# Fitting a nanobody to a transcobalamin-like domain

The surface this nanobody covers is a patch of beta strands bearing aromatic and aliphatic side chains, edged by polar loops and a glutamine-tipped tail. It belongs to a transcobalamin-like C-terminal domain-containing protein from Lactobacillaceae.

Target sequence: MLKRKTLPVLLMSVFLLTGCSTQANSDHKSAKPSSVTVTYRLKNGHKTLGTKKVHVKKGAKVITGLRKAWPVKVKKGIVTAIDGRQQNEKQNKYWMYTVNGKSAKKGVEQQKVSDQGHVVFTLQKTQQ

Starting nanobody: QVQLVESGGGSVQAGGSLRLSCVASGDISRLFRLGWFRQAPGKEREGVAALMLFPGKPYYADSVKGRFTVSLDNAKNTVYLQMNSLKPEDTALYYCAAARFPGPRYYNPDEWAYWGQGTQVTVSA

Computed backbone of the complex, before any changes:
């Protein structure tokens, strides 16, 4: 009778469940039917600073996934800082972005993302 | 959406002056830049002047630097192009343009989302 109460708690809960449960929960909960996966890349000039995959609702705007990837400051619809890296108006350096390799024509609050889309934010000088 | 309406075009003799106006209306609170482009017959549209609204920094094409001045009246939502010492090669249809974001090439027309219909400037020799 004592064997039934001690055996399940000690043998099963500690060593068998930790690895499998943690791995299963992290990957599969992110894939909802209305969810899309978007890759965000952060650059300073030509240097890649980081790349992250995020999950957002279908029809989400660029700003939504960006804020999931990094801390972001926005002023009047303009991204002024990403991950603590500020734009510099005196040096004509701004956060610019592309969607699927094309220069964005809309602001980050209006531009939608697509499933398997690629959004690249680059801190760089604007030039002629 | 954003609407841009140019005015102030006309005919002048070489050495004369004109001031173009562009009134912006609609959802203009999140515009990042305003600018002027021109297109002469048989030529591609080219950048003339650009104004970054944040912090209000102007840029000029080399061919107009020192002769043209871009400015903004925030109260009237109007961007101006003052054109002095006009030359026959300044003859073109002048367009106002706007965008909501910075881009890598500020004289690339493909980086500008909103356009006026243009105002004609004709400079006779």
């Amino acid at each position: 009778m004592l064997k039934r109460k001690t055996l399940p708690v000690l043998l099963m809960s500690v060593f068998l469940l930790t690895g499998c449960s943690t791995q299963a929960n992290s990957d599969h909960k992110s894939a909802k039917p209305s969810s899309v996966t978007v890759t965000y890349r952060l650059k300073n000039g030509h240097k890649t600073l980081g790349t992250k995959k995020v999950h957002v609702k279908k029809g989400a705007k660029v700003i939504t996934g960006l804020r999931k990837a990094w801390p972001v400051k926005v002023k009047k619809g303009i991204v002024t800082a990403i991950d603590g890296r500020q734009q510099n108006e005196k040096q004509n350096k701004y956060w610019m972005y592309t969607v699927n390799g094309k220069s964005a024509k809309k602001g980050v609050e209006q531009q939608k993302v697509s499933d398997q889309g690629h959004v690249v934010f680059t801190l760089q000088k604007t030039q002629q | 959406q954003v609407q841009l309406v140019e005015s102030g075009g006309g005919s002048v003799q070489a050495g004369g002056s004109l001031r173009l106006s562009c009134v912006a209306s609609g959802d203009i609170s999140r515009l990042f830049r305003l600018g002027w482009f021109r297109q002469a017959p048989g030529k591609e549209r080219e950048g003339v002047a650009a104004l970054m609204l944040f912090p209000g920094k102007p840029y000029y094409a080399d061919s107009v630097k020192g002769r043209f001045t871009v400015s903004l009246d925030n109260a009237k939502n109007t961007v101006y192009l003052q054109m002095n010492s006009l030359k026959p090669e300044d003859t073109a249809l002048y367009y106002c343009a706007a965008a909501r974001f910075p881009g890598p090439r500020y004289y690339n027309p493909d980086e500008w989302a909103y356009w006026g219909q243009g105002t004609q400037v004709t400079v006779s020799a």

Every structure and binding effect here is computed, not measured. Numbering runs sequentially along each chain, without an antibody scheme. Each step changes the binding loops, or CDRs, of the best design so far.

## The central strands and the tail

What does Tyr59Leu/Pro104Val/Arg105Ala do to affinity? It lowers predicted affinity sharply. In the starting binder, Tyr59 of CDR2 hydrogen-bonds to target Asn92. In CDR3, Pro104 rests on target Met96 and pairs backbones with Gln127, while Arg105 bonds to the backbone of target Gln128. The variant cannot be placed reliably. Losing polar side chains and a rigid proline could all contribute, and the starting design stays.

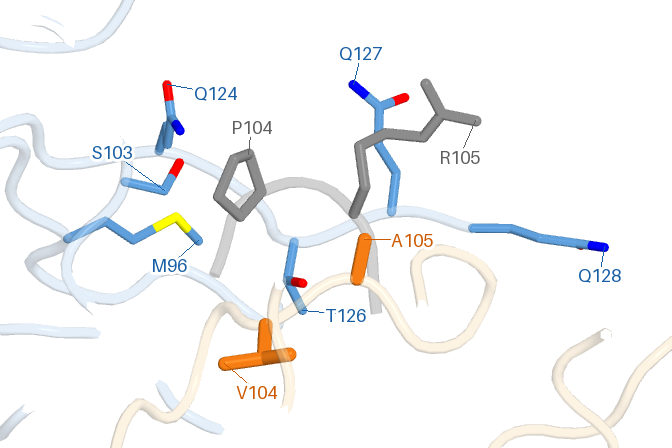
Pro104Val/Arg105Ala overlaid on the earlier pose near target Met96, Gln127 and Gln128, with old side chains gray, new ones orange and target residues blue. These views use one predicted model apiece and draw its polar contacts as dashes; the text counts only contacts that most of the models share.

Could Phe32Pro boost binding? No, it is predicted to reduce it greatly. This CDR1 phenylalanine lies against target Ile78 and Tyr94. No dependable structure emerges for the variant, but proline probably leaves that hydrophobic patch uncovered and may bend the loop.

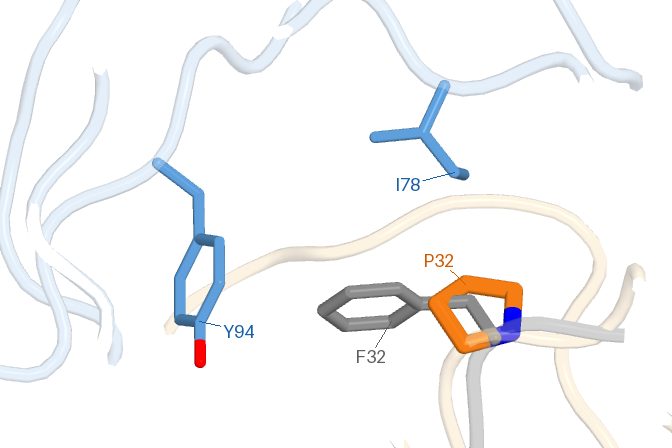
Phe32Pro overlaid on the earlier pose beside target Ile78 and Tyr94.

Does Tyr106Asn retain, exceed or fall short of the starting design's binding? It falls far short in the prediction. The CDR3 tyrosine lies along target Thr126, Gln127 and Gln128, pairing backbones with Gln127. The variant's position is uncertain, though asparagine plausibly offers the tail too little surface.

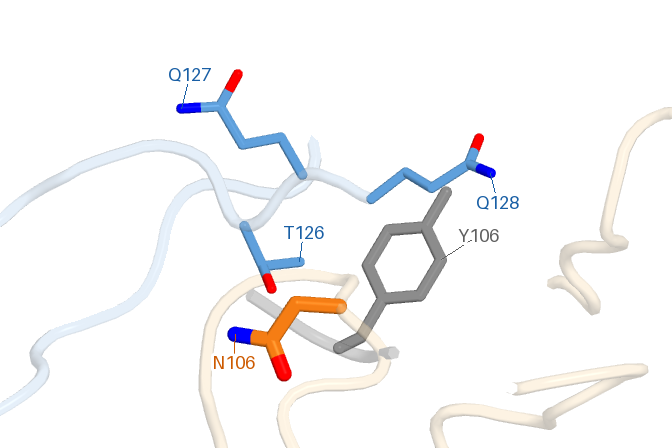
Tyr106Asn overlaid on the earlier pose along target Thr126, Gln127 and Gln128.

Is Gly103Arg/Glu111Asp worse at binding? Yes, it is computed to be worse. Within CDR3, Gly103 bonds through its backbone to target Thr126, while Glu111 has no regular partner. The new interface is unresolved. A bulky arginine may crowd the loop, but its effect cannot be separated from that of the shorter acid.

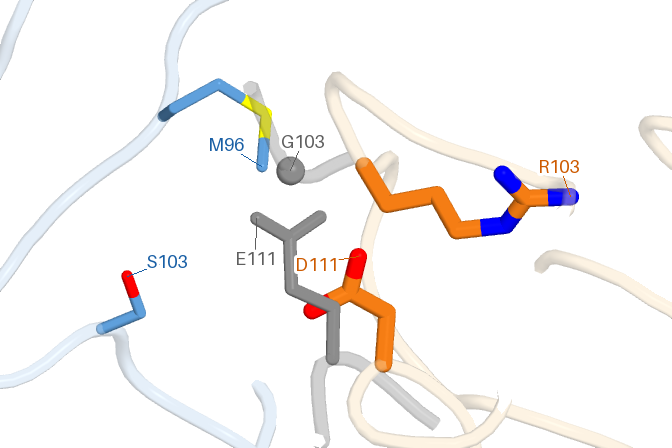
Gly103Arg/Glu111Asp near target Met96 and Ser103.

Does Pro102Leu outperform the starting design? No, its modelled binding is far weaker. This CDR3 proline sits on target Tyr94 and Met96. Leucine is also hydrophobic, so the ring's compact shape or backbone restraint probably matters, although there is no trustworthy structure to confirm it.

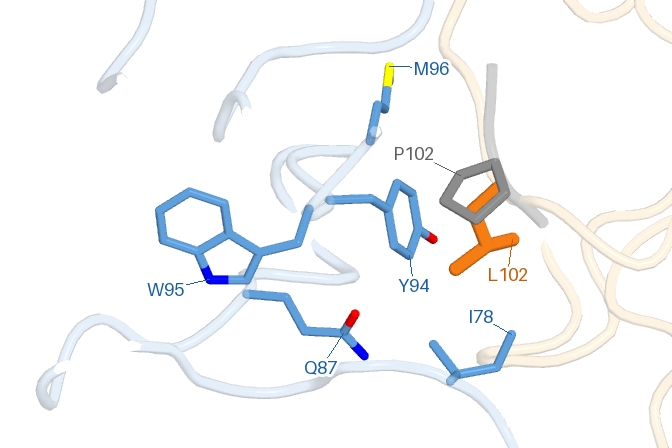
Pro102Leu overlaid on the earlier pose near target Tyr94 and Met96.

## The asparagine loop and its hydrophobic neighbors

What does Lys57Pro do to affinity? It raises predicted affinity, and the change is carried forward. The CDR2 lysine only grazes target Lys90 and Asn92, whereas proline settles against Asn92 and adds a backbone hydrogen bond. Binder Phe54, Tyr59 and Phe101 also reach target Ile78, Thr126 and Gly107, respectively, suggesting that the loops seat better in this design.

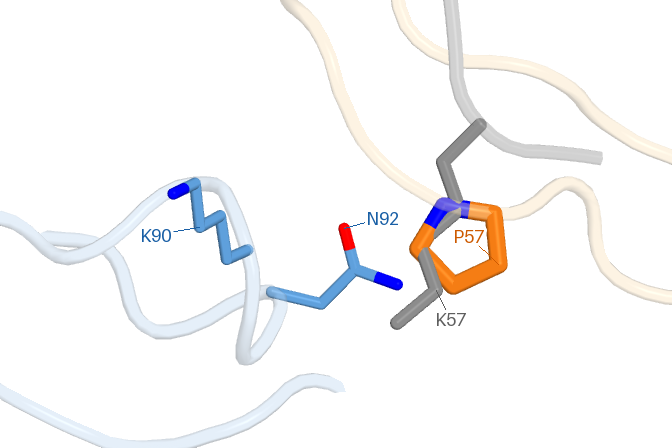
Lys57Pro beside target Lys90 and Asn92.

Could Gly56Pro, next door, strengthen binding? No, a large loss is expected. The glycine only brushes target Glu89 and Asn92, and the variant has no reliable placement, so contacts explain little. CDR2 may need backbone angles that glycine allows and proline forbids.

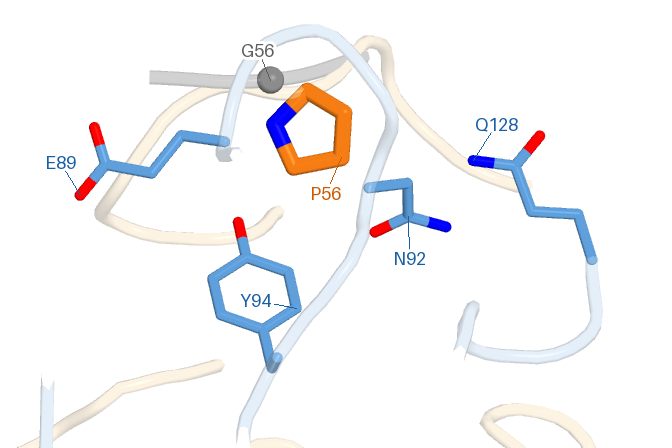
Gly56Pro near target Glu89, Asn92 and Tyr94.

Does Phe32Val match, exceed or trail the best design so far? It trails in predicted binding. Valine keeps the contact with target Ile78 but loses Tyr94. Shifts elsewhere, including binder Met52 meeting that tyrosine, apparently do not compensate. Together with the proline result, this suggests the position needs enough reach to span both target residues.

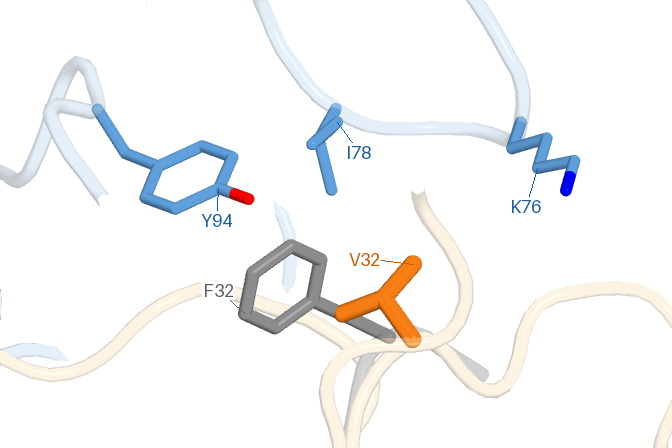
Phe32Val beside target Lys76, Ile78 and Tyr94.

## Aromatic rings along the tail

Is Tyr107Phe worse at binding? No, it is predicted to be far better, and it is kept. The CDR3 tyrosine touches target Gln128, while phenylalanine, lacking the hydroxyl, has no consistent contact at this step. Binder Pro57 gains target Lys90, but binder Arg30 and Tyr59 lose target Gly77 and Thr126. These contacts do not explain so large a gain.

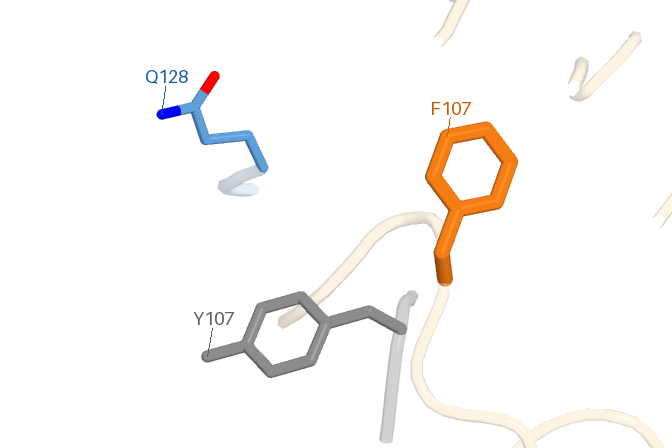
Tyr107Phe beside target Gln128.

Does Pro55Tyr/Tyr106Trp outperform that design? No, its computed binding is weaker. In CDR2, Pro55 leans on target Glu89, and its replacement finds no stable partner. Binder Trp106 keeps the backbone pairing with target Gln127 and adds a bond to the Thr126 backbone, but gives up a hydrogen bond to Asn92 and packing against Gln127. Either change could be responsible.

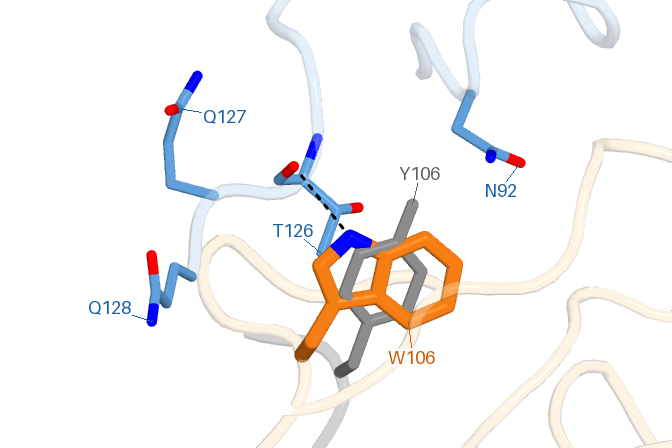
Tyr106Trp among target Asn92, Thr126 and Gln127.

## CDR3 between the strands and the lysine loop

What does Phe101Tyr/Pro104Phe do to affinity? It raises modelled affinity, and both changes stay. Binder Phe101 touches target Lys106 and Gly107. Tyrosine also reaches Ile78, Tyr97 and Val108, and hydrogen-bonds to the backbones of Val79 and Trp95. Binder Phe104 keeps proline's contacts with target Met96 and Gln127 while spreading onto Tyr97, Thr98, Ser103 and Gln124, and binder Glu111 now bonds to target Ser103. A hydroxyl with backbone partners and a broad ring over the strands both look useful, but neither is tested alone.

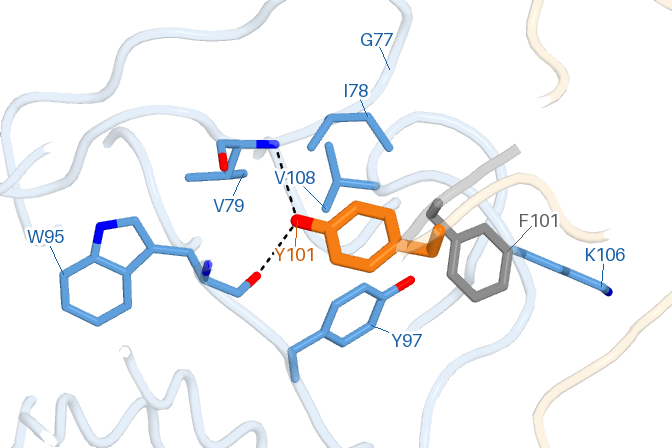
Phe101Tyr among target Ile78, Val79, Trp95 and Tyr97.

Could Arg100Gly boost binding? No, predicted binding stays about level, so arginine remains. It only skims the target around Lys105, while glycine pairs backbones with that lysine. Other contacts trade off: binder Tyr59, for example, gains target Asn92 and loses Gln128. The long side chain seems dispensable.

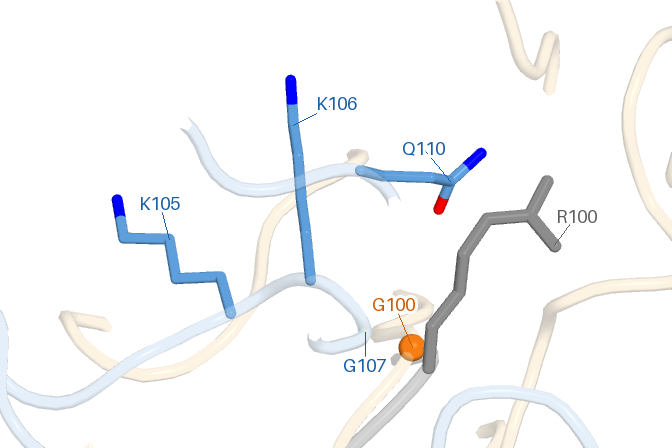
Arg100Gly beside target Lys105, Gly107 and Gln110.

Does Phe104Met/Glu111Gln retain, exceed or fall short of the best binding so far? It is predicted to fall far short. Methionine holds target Met96 and the Gln127 backbone bond but loses Tyr97, Thr98, Ser103 and Gln124. Glutamine preserves glutamate's contacts with target Ser103. The missing ring is the likelier cause, although the lost charge may also matter.

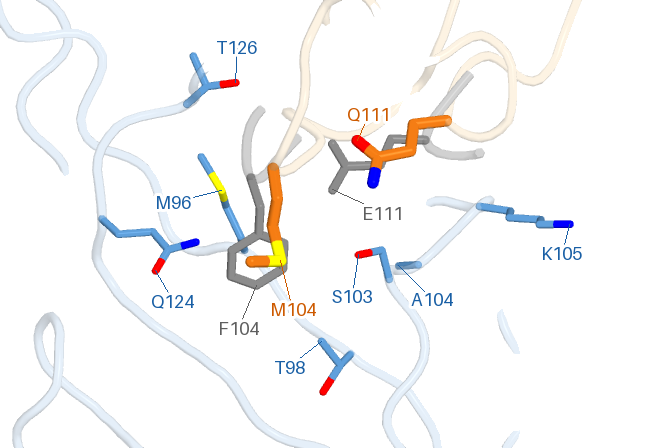
Phe104Met/Glu111Gln near target Met96, Thr98, Ser103 and Gln124.

## The charged rim and the loops within it

Is Arg30His worse at binding? No, the two are computed to be roughly equivalent, and arginine stays. At this CDR1 position, histidine still touches target Lys76 but loses the salt bridge to Glu109. That bridge may be worth little, as is common where water competes for charges.

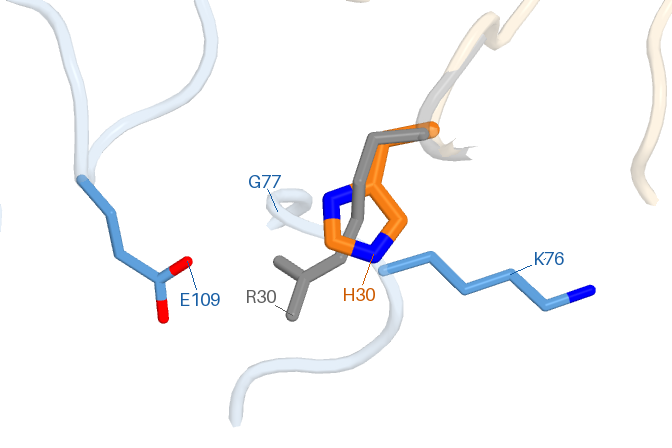
Arg30His near target Lys76 and Glu109.

Does Pro57Lys/Arg100Gly/Gly103Pro outperform the best design so far? Yes, predicted binding improves, and all three changes are kept. Binder Pro57 by now has only a fleeting hold on target Asn92, whereas the restored lysine lies against it and hydrogen-bonds, as does binder Tyr59. Gly100 again pairs with target Lys105, and Pro103 preserves the backbone bond to target Thr126. Proline may stiffen CDR3 helpfully, but it is not isolated, and the return of lysine suggests that the choice at 57 depends on context.

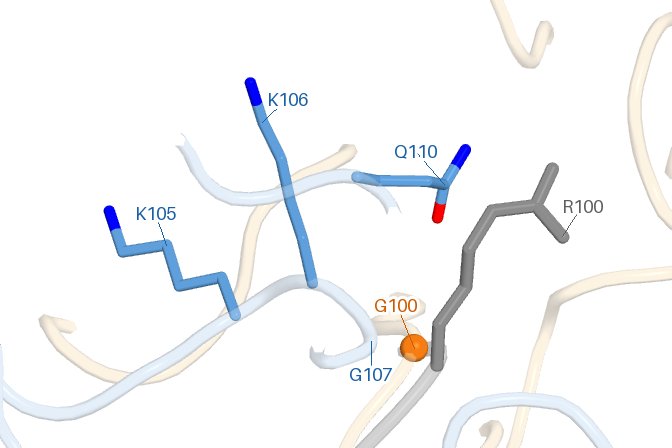
Arg100Gly against target Lys105, Lys106 and Gly107.

What does Phe54Leu do to affinity? It leaves predicted affinity about unchanged and is not adopted. The CDR2 phenylalanine rests on target Lys76, while leucine instead bonds through its backbone to target Tyr94. Binder Arg30 regains the salt bridge to target Glu109 that lapsed in the previous step. Either hydrophobic side chain seems acceptable.

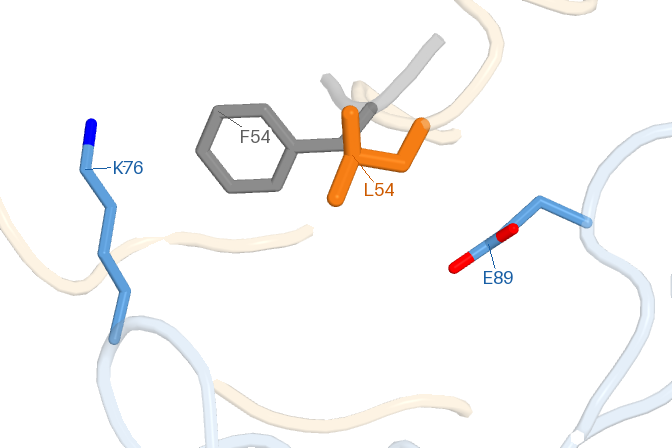
Phe54Leu near target Lys76 and Glu89.

Could Pro102Val/Glu111Trp boost binding? No, it is expected to weaken it greatly. Binder Pro102 nestles against target Ile78 and Tyr94, and binder Glu111 against target Ser103. The variant yields no reliable complex. The result echoes Pro102Leu, though a bulky tryptophan at a polar site could also be to blame.

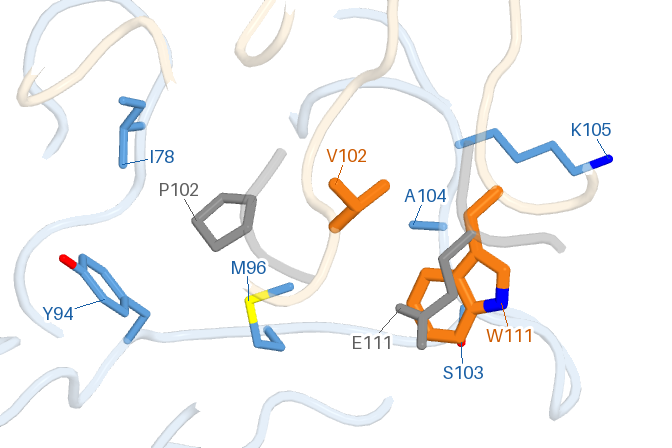
Pro102Val/Glu111Trp near target Ile78, Tyr94 and Ser103.

## The interface as a whole

The best design overall carries Arg100Gly/Phe101Tyr/Gly103Pro/Pro104Phe/Tyr107Phe, all in CDR3. It is predicted to bind far better than the start, with a confidently modelled interface.

Final nanobody: QVQLVESGGGSVQAGGSLRLSCVASGDISRLFRLGWFRQAPGKEREGVAALMLFPGKPYYADSVKGRFTVSLDNAKNTVYLQMNSLKPEDTALYYCAAAGYPPFRYFNPDEWAYWGQGTQVTVSA

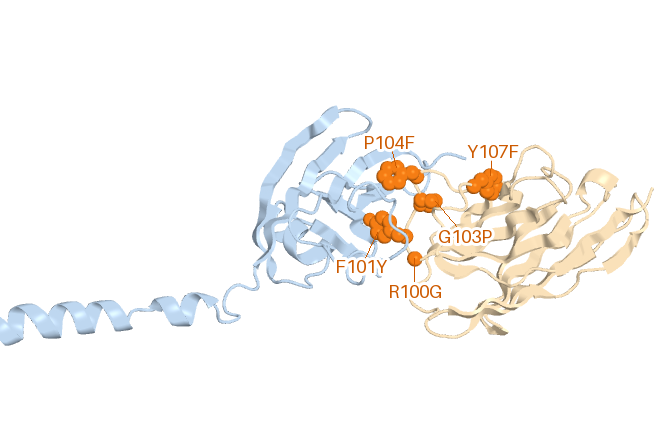
The final complex, with the target pale blue, the binder pale orange and side chains that differ from the start as orange spheres.

The predictions favor a binder that covers the target's strands with rings. Binder Phe32 and Pro102 share target Ile78 and Tyr94. Binder Tyr101 and Phe104, favored as a pair, supply hydrogen bonds to the target backbone and broad coverage around Met96 and Tyr97. Along the tail, the preferred binder residues are tyrosine at 106 and phenylalanine at 107.

Backbone bonds hold CDR3 at both sides, to target Lys105 and to Thr126 and Gln127. Binder Gly100 and Pro103 suit this arrangement in combination with Lys57, which joins Tyr59 in bonding to target Asn92. Binder positions 30 and 54 tolerate the replacements tried. The predictions argue against smaller side chains at 32 or 106, proline at 56 and replacing Pro102, and, less directly, against giving up the aromatic ring at 104.